Side-chain replacements in a nanobody against the flagellar secretion chaperone FliS

The target is FliS from Pseudomonadota: MRGASAYARVGVESGVMSASPHQLIVMLFDGVQAAIRTARLHMQAGNVAEKGKAISKALDIVNMGLSAALDHERGGELAGRLEQLYAYVSRLLLRANLHDDERSLDEAAALLEEIGSAWREIGPQAGGG

The starting binder is a nanobody of 118 residues: QGQLVESGGGLVQPGGSLRLSCADAGDTFRFFPMAWYRQAPGKERELVARIFGGRNREYADFVKGRFTISRDNAKSTLYLQMNSLKPEDTAMYYCARYNPLLDGYDYWGQGTRVTVSA

Computed backbone of the complex, before any changes:
Amino acid sequence: MRGASAYARVGVESGVMSASPHQLIVMLFDGVQAAIRTARLHMQAGNVAEKGKAISKALDIVNMGLSAALDHERGGELAGRLEQLYAYVSRLLLRANLHDDERSLDEAAALLEEIGSAWREIGPQAGGG
Amino acid sequence: QGQLVESGGGLVQPGGSLRLSCADAGDTFRFFPMAWYRQAPGKERELVARIFGGRNREYADFVKGRFTISRDNAKSTLYLQMNSLKPEDTAMYYCARYNPLLDGYDYWGQGTRVTVSA
């Protein structure tokens, strides 16, 4: 885990610096899933502080990355619906942290996976380029 | 690849106004929350204002409605309109880009100096 964690951080920094708009959103989805997996491991191990940090990172990516990147002017109703879904994901993550609730983590991950897989299928042209 | 360049600083009398600009050369500007920070001589750098998601803005308490943060995504430019300037606003002003994947700010400008004195 230590070596894989160091590699993942190096790769994220490099990719962000050269990423296209579409790739950036894909990386945000990958980042939140990794944070949720980390939170689940710490929750199962009873590592409260590390769990809290992982959930805080997931919340940050959702709110400061995914939701912040929405283009309400071009996206219209769809952007509004995604904003509401991301707000629900945030509530699930907060609930999971407060109650050590793995089911809320799993629901958040599943919703994010559904949205993220659809984004991957659209491809770079849809990312605003 | 983002690179941030501030402009618009200068010398102004108390009560005056300045408009700071921060240009980003990259094509991903709109995807990042942006902030203005300032650092006065002998003090730590402190948040002035932050803008994220189309309409969400946060201001430090000392701003008290005098400053307005805004962004123009078509021009990849961040702005800080500063009105009713006071001597205590004298500082180096920096723009910064927040990156949630890195859990922090990944780019800072070199800063633009604002001096408010009679």
């Amino acid at each position: 885990m230590r070596g894989a964690s160091a590699y993942a951080r190096v790769g994220v920094e490099s990719g962000v610096m050269s990423a296209s708009p579409h790739q950036l959103i894909v990386m945000l989805f990958d980042g939140v899933q990794a944070a949720i997996r980390t939170a689940r491991l710490h929750m199962q191990a009873g590592n409260v502080a590390e769990k809290g940090k992982a959930i805080s990172k997931a919340l940050d990516i959702v709110n400061m990355g995914l939701s912040a990147a929405l283009d309400h002017e071009r996206g219209g109703e769809l952007a509004g619906r995604l904003e509401q879904l991301y707000a629900y994901v945030s509530r699930l993550l907060l609930r999971a942290n407060l109650h050590d609730d793995e089911r809320s983590l799993d629901e958040a991950a599943a919703l994010l996976e559904e949205i993220g897989s659809a984004w991957r299928e659209i491809g770079p042209q849809a990312g605003g380029g | 690849q983002g690179q941030l360049v501030e402009s618009g600083g200068g010398l102004v009398q108390p009560g005056g106004s300045l408009r700071l600009s921060c240009a980003d050369a990259g094509d991903t500007f709109r995807f990042f929350p942006m902030a203005w920070y300032r650092q006065a001589p002998g003090k730590e750098r402190e948040l002035v204002a932050r803008i994220f998601g189309g309409r969400n803005r946060e201001y430090a308490d000392f701003v008290k409605g005098r400053f307005t943060i805004s962004r123009d995504n078509a021009k990849s430019t961040l702005y800080l309109q500063m009105n009713s300037l006071k001597p205590e606003d004298t500082a180096m002003y920096y723009c910064a880009r927040y990156n949630p994947l890195l859990d922090g700010y990944d780019y800072w400008g070199q800063g633009t100096r604002v001096t408010v004195s009679a």

The site on FliS is mostly helical. It combines nonpolar residues, including Val16, Pro21, Leu24, Met27, Leu28, Ile61 and Met64, with the charged Lys57, Asp60 and Asp71. Numbering runs sequentially along each chain and follows no antibody scheme.

All structures and binding changes described here are computed, not measured in the laboratory. Each variant is made from, and compared with, the best design so far, called the incumbent.

1. In the F31L variant, the binder's predicted hold on the target is much stronger. The starting design cannot be placed reliably on FliS, whereas Leu31, in CDR1, settles against target Pro21, Leu24 and Ala69. Leucine plausibly fits this nonpolar patch better than a rigid aromatic ring. F31L is carried forward.

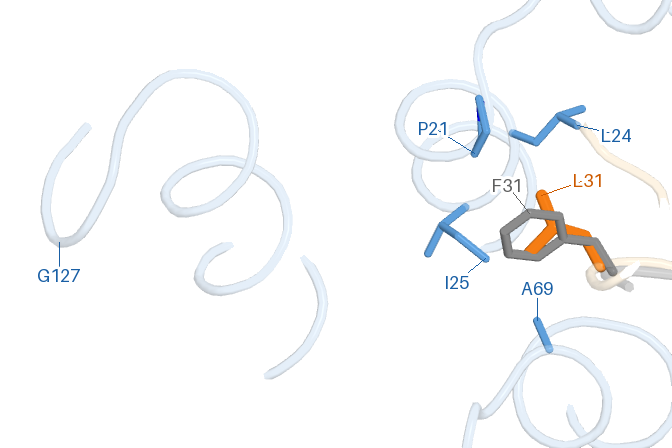
F31L, with the old side chain gray, the new one orange, and target residues including Pro21, Leu24 and Ala69 blue. Each close-up shows one of several predicted models, with close polar atoms joined by dashes; some don't hold up in repeat predictions, and the text doesn't count them.

2. Think of R30S with L102V as a large downgrade to predicted binding. In the incumbent, CDR1 Arg30 hydrogen-bonds to the backbone of target Ala69. CDR3 Leu102 lies against target Arg9, Val12 and Glu13, and its backbone bonds to that arginine. The variant has no dependable pose, and neither replacement can be blamed alone.

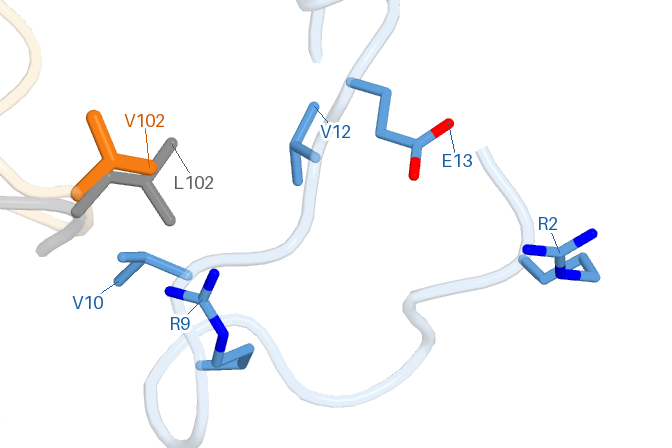
L102V near target Arg9, Val12 and Glu13.

3. With N99R, the design likely ranks far below the incumbent in predicted binding. Asn99, in CDR3, only grazes target Val16, yet arginine leaves the binder's placement uncertain. So slight a contact does not explain the loss, although the added length or charge may be hard to accommodate.

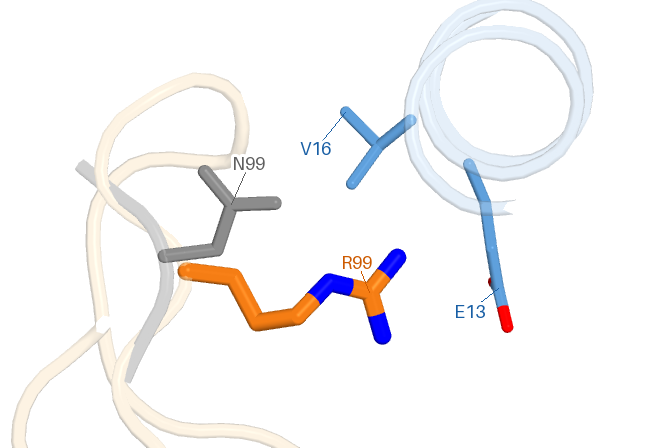
N99R beside target Glu13 and Val16.

4. With F52W and G54E, both in CDR2, computed binding comes out stronger than for the incumbent. Phe52 touches target Met64, while the larger Trp52 also reaches Ala68. Gly54 only brushes target Ala68, whereas Glu54 rests against target His72 and hydrogen-bonds to its backbone, despite the like charge of nearby Asp71. Elsewhere, binder Pro33 loses contact with target Ala68, and binder Pro100 and Leu102 lose their backbone bonds to target Lys57 and Arg9, respectively. The gains seem to outweigh these costs, though the two contributions cannot be separated. Both replacements are kept.

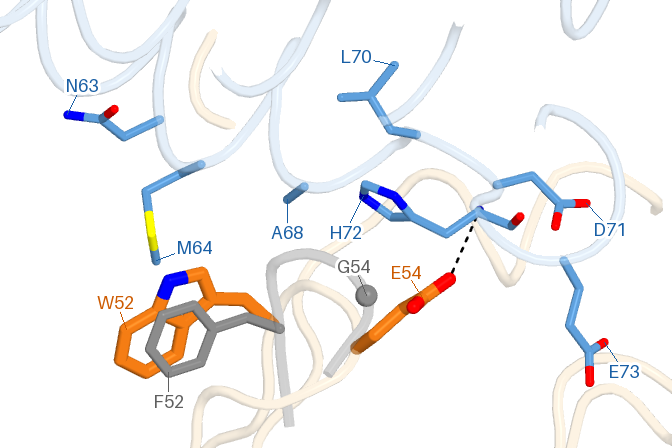
F52W and G54E with target Met64, Ala68, Asp71 and His72.

5. With R30Y, the modelled binder appears to bind the target less tightly. Binder Arg30 now hydrogen-bonds to the backbones of target Ala69 and Leu70 and lies against Asp71. Tyrosine merely skims target Pro21, presumably because it cannot reproduce arginine's spread of hydrogen-bond donors.

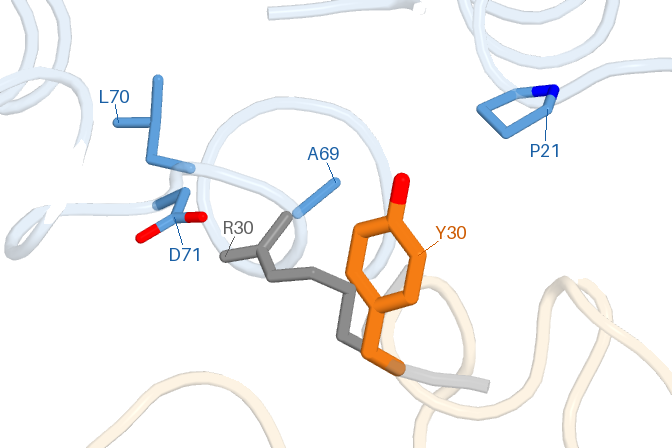
R30Y among target Pro21, Ala69, Leu70 and Asp71.

6. If R30M is applied to the binder, binding is expected to fall sharply. No reliable pose remains. Methionine is long and flexible like arginine but offers no donors to the backbone of target Ala69 and Leu70, which suggests that reach alone is insufficient here.

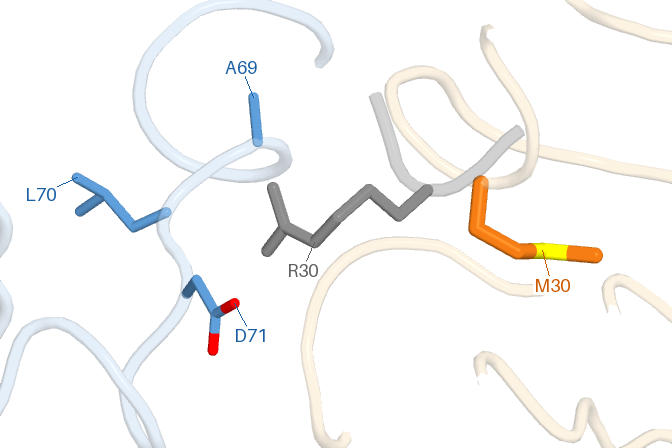
R30M laid onto the earlier design's pose, beside target Ala69, Leu70 and Asp71.

7. In the L31F variant, the binder's computed hold on the target is weaker. The restored phenylalanine keeps leucine's contacts with target Pro21, Leu24 and Ala69 and even adds Ile25. The contacts alone do not explain the decline, but it agrees with the first variant: shape probably matters more here than bulk.

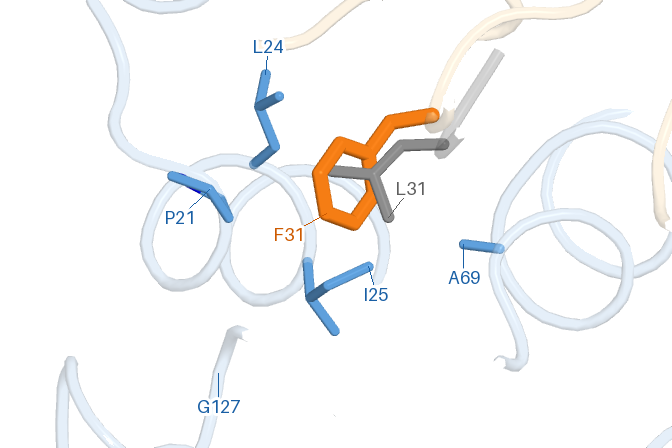
L31F with target Pro21, Leu24, Ile25 and Ala69.

8. Think of L102A as an upgrade to predicted binding. Binder Leu102 leans on target Glu13, whereas alanine makes no lasting target contact. The neighbouring binder Asp103, however, now meets target Lys57 in a salt bridge and is no longer close to the like-charged target Asp60. The smaller side chain may let CDR3 adopt this better pairing of charges. L102A joins the incumbent.

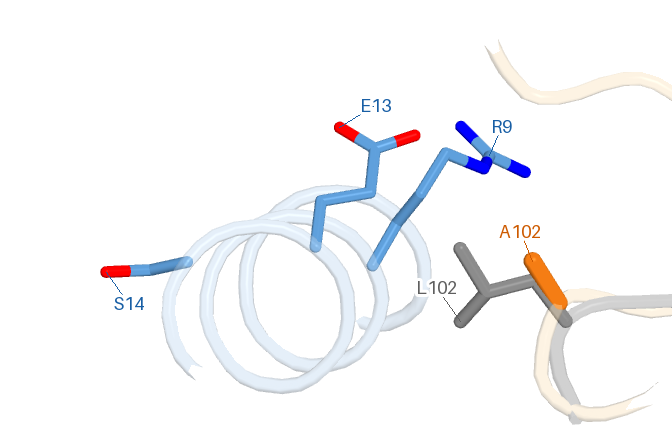
L102A near target Arg9, Glu13 and Ser14.

9. With F32M, the design likely ranks far below the incumbent in modelled binding. Both side chains at this CDR1 position touch target Val16 and Leu24, but with methionine the pose shifts and binder Arg97 meets target Met17. The rigid ring may fix an orientation that a flexible chain cannot maintain.

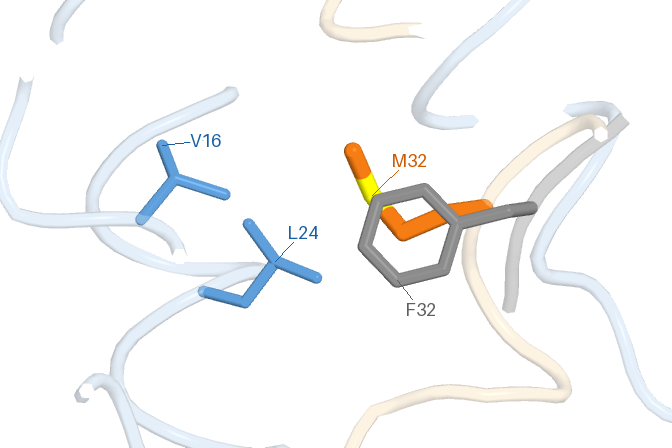
F32M beside target Val16 and Leu24.

10. With L31T, predicted binding comes out much weaker than for the incumbent. Binder Leu31 sits against target Pro21 and Leu24, while the threonine variant finds no convincing placement. A shorter side chain bearing a hydroxyl probably suits this nonpolar patch poorly.

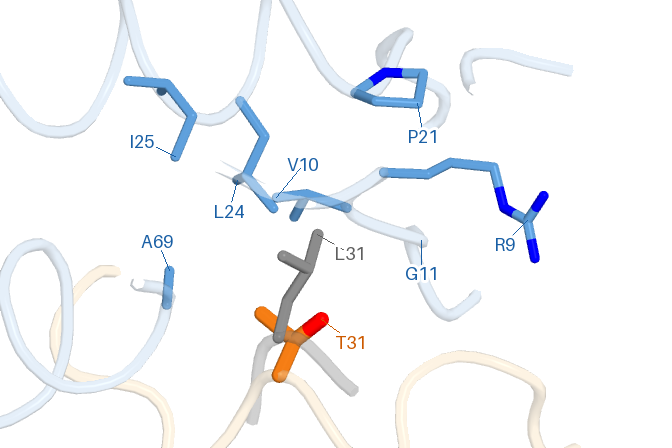
L31T with target Pro21, Leu24, Ile25 and Ala69.

11. With R50M, the modelled binder appears to bind far less tightly. Arg50, in CDR2, has only a glancing contact with target Met64, yet its replacement leaves the pose uncertain. The interface contacts do not account for an effect this large.

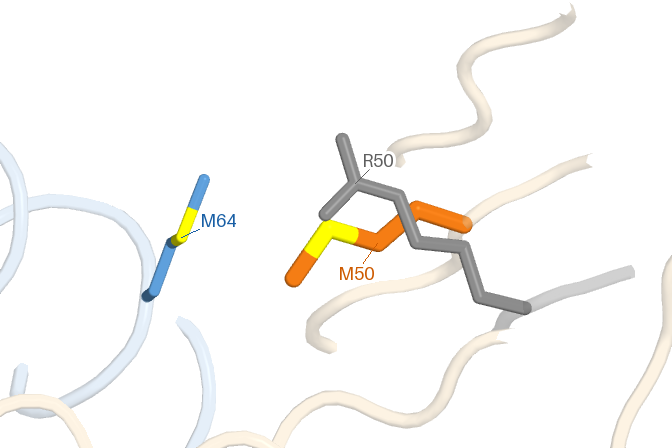
R50M beside target Met64.

12. If L31V is applied, binding is predicted to drop steeply. Leucine's fit against target Pro21 and Leu24 gives way to an unreliable pose. Valine is nonpolar, so polarity cannot be the whole explanation at this position. Both valine and threonine are shorter than leucine and branch at the beta carbon, and either feature may spoil the fit.

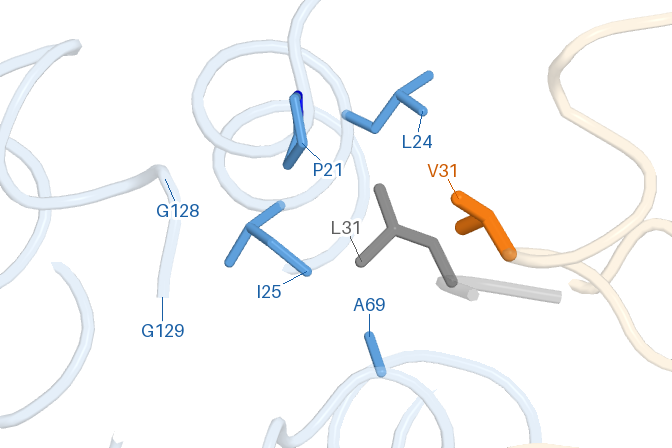
L31V among target Pro21, Leu24, Ile25 and Ala69.

13. In the F32I variant, the binder's predicted hold is much weaker. Binder Phe32 covers target Val16 and Leu24, but isoleucine yields no trustworthy arrangement. Together with F32M, this suggests that the ring's size or flatness matters beyond its hydrophobicity.

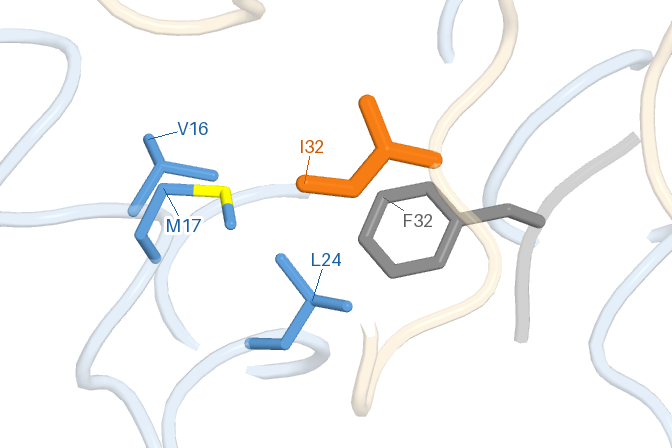
F32I near target Val16, Met17 and Leu24.

14. Think of R50I as a large downgrade to computed binding. Isoleucine grazes target Met64 just as arginine does, so contacts again offer no explanation. With both nonpolar substitutes faring badly, binder Arg50 may contribute through its charge or by supporting the nanobody's own loops.

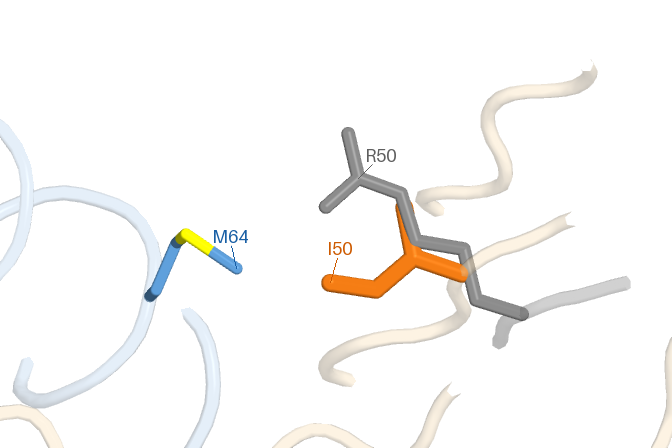
R50I beside target Met64.

15. With L101N, the design likely ranks far below the incumbent in predicted binding. Leu101, in CDR3, nestles among target Met27, Leu28 and Ile61, and its backbone hydrogen-bonds to target Lys57. With asparagine, the binder cannot be placed reliably, plausibly because a polar amide is costly to bury among these nonpolar side chains.

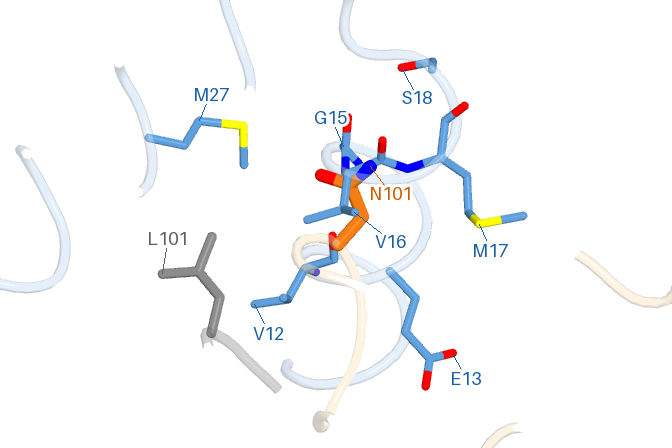
L101N laid onto the earlier design's pose, with target Val16, Met17 and Met27.

16. With T28I, computed binding comes out much weaker than for the incumbent. Thr28, in CDR1, shares target Pro21 and Leu24 with binder Leu31, and isoleucine leaves no well-defined pose. Although the patch is nonpolar, the larger side chain may crowd it, or the lost hydroxyl may have helped shape the loop.

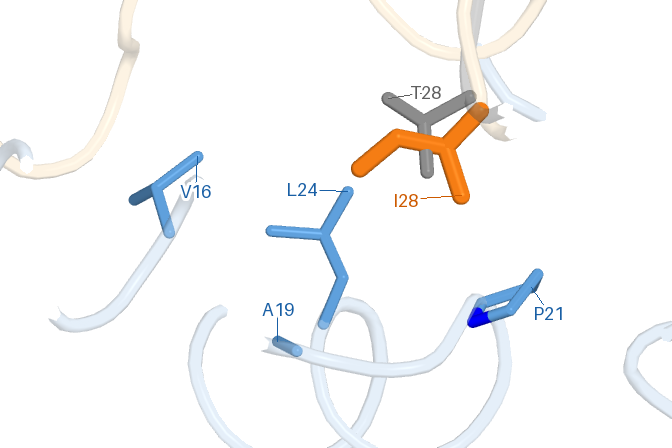
T28I among target Val16, Ala19, Pro21 and Leu24.

17. With L101I, the modelled binder appears to bind far less tightly. Leucine's contacts with target Met27, Leu28, Ile61 and Lys57 give way to an uncertain placement. Isoleucine has the same size and similar hydrophobicity, so the position of the branch probably matters.

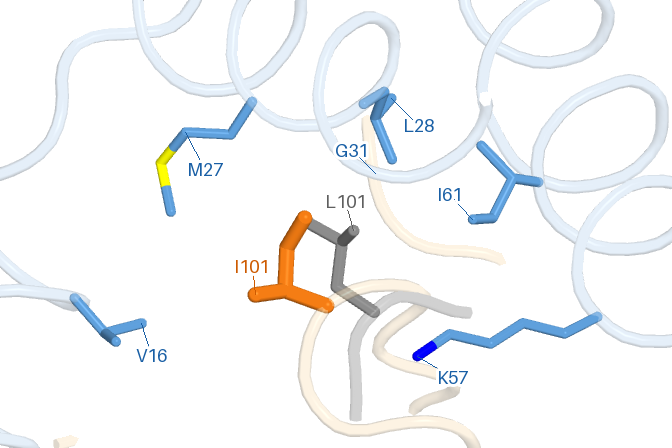
L101I with target Met27, Leu28, Lys57 and Ile61.

The best design overall is variant 8, which carries F31L, F52W, G54E and L102A. Its interface is modelled with confidence, and it is predicted to bind far better than the starting nanobody.

Its sequence is: QGQLVESGGGLVQPGGSLRLSCADAGDTFRLFPMAWYRQAPGKERELVARIWGERNREYADFVKGRFTISRDNAKSTLYLQMNSLKPEDTAMYYCARYNPLADGYDYWGQGTRVTVSA

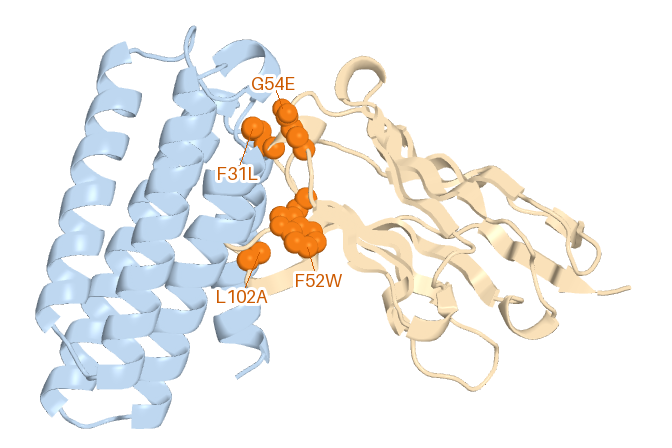
The whole final complex, with the target pale blue, the binder pale orange and the side chains that differ from the start as orange spheres.

The predictions favor a binder that covers the nonpolar surface of FliS with closely matched shapes. In CDR1, this means a small threonine at 28, leucine at 31 and an aromatic phenylalanine at 32, together covering target Val16, Pro21 and Leu24. In CDR3, it means leucine at 101 against target Met27, Leu28 and Ile61. Binder Pro33, Trp52, Tyr98 and Pro100 gather around target Met64, although none is tested alone.

Polar contacts complete the modelled interface. Binder Arg30 donates hydrogen bonds to the backbone of target Ala69 and Leu70, and binder Tyr98 bonds to target Asp60. Binder Glu54, favored jointly with Trp52, bonds to the backbone of target His72. A small alanine at binder position 102 appears to help its acidic neighbour Asp103 pair with target Lys57.

The predictions disfavor removing arginine from binder positions 30 or 50, introducing it at 99, or placing the polar threonine at 31 or asparagine at 101. They also warn against seemingly mild exchanges: isoleucine at 28, valine or phenylalanine at 31, methionine or isoleucine at 32, and isoleucine at 101 all weaken computed binding.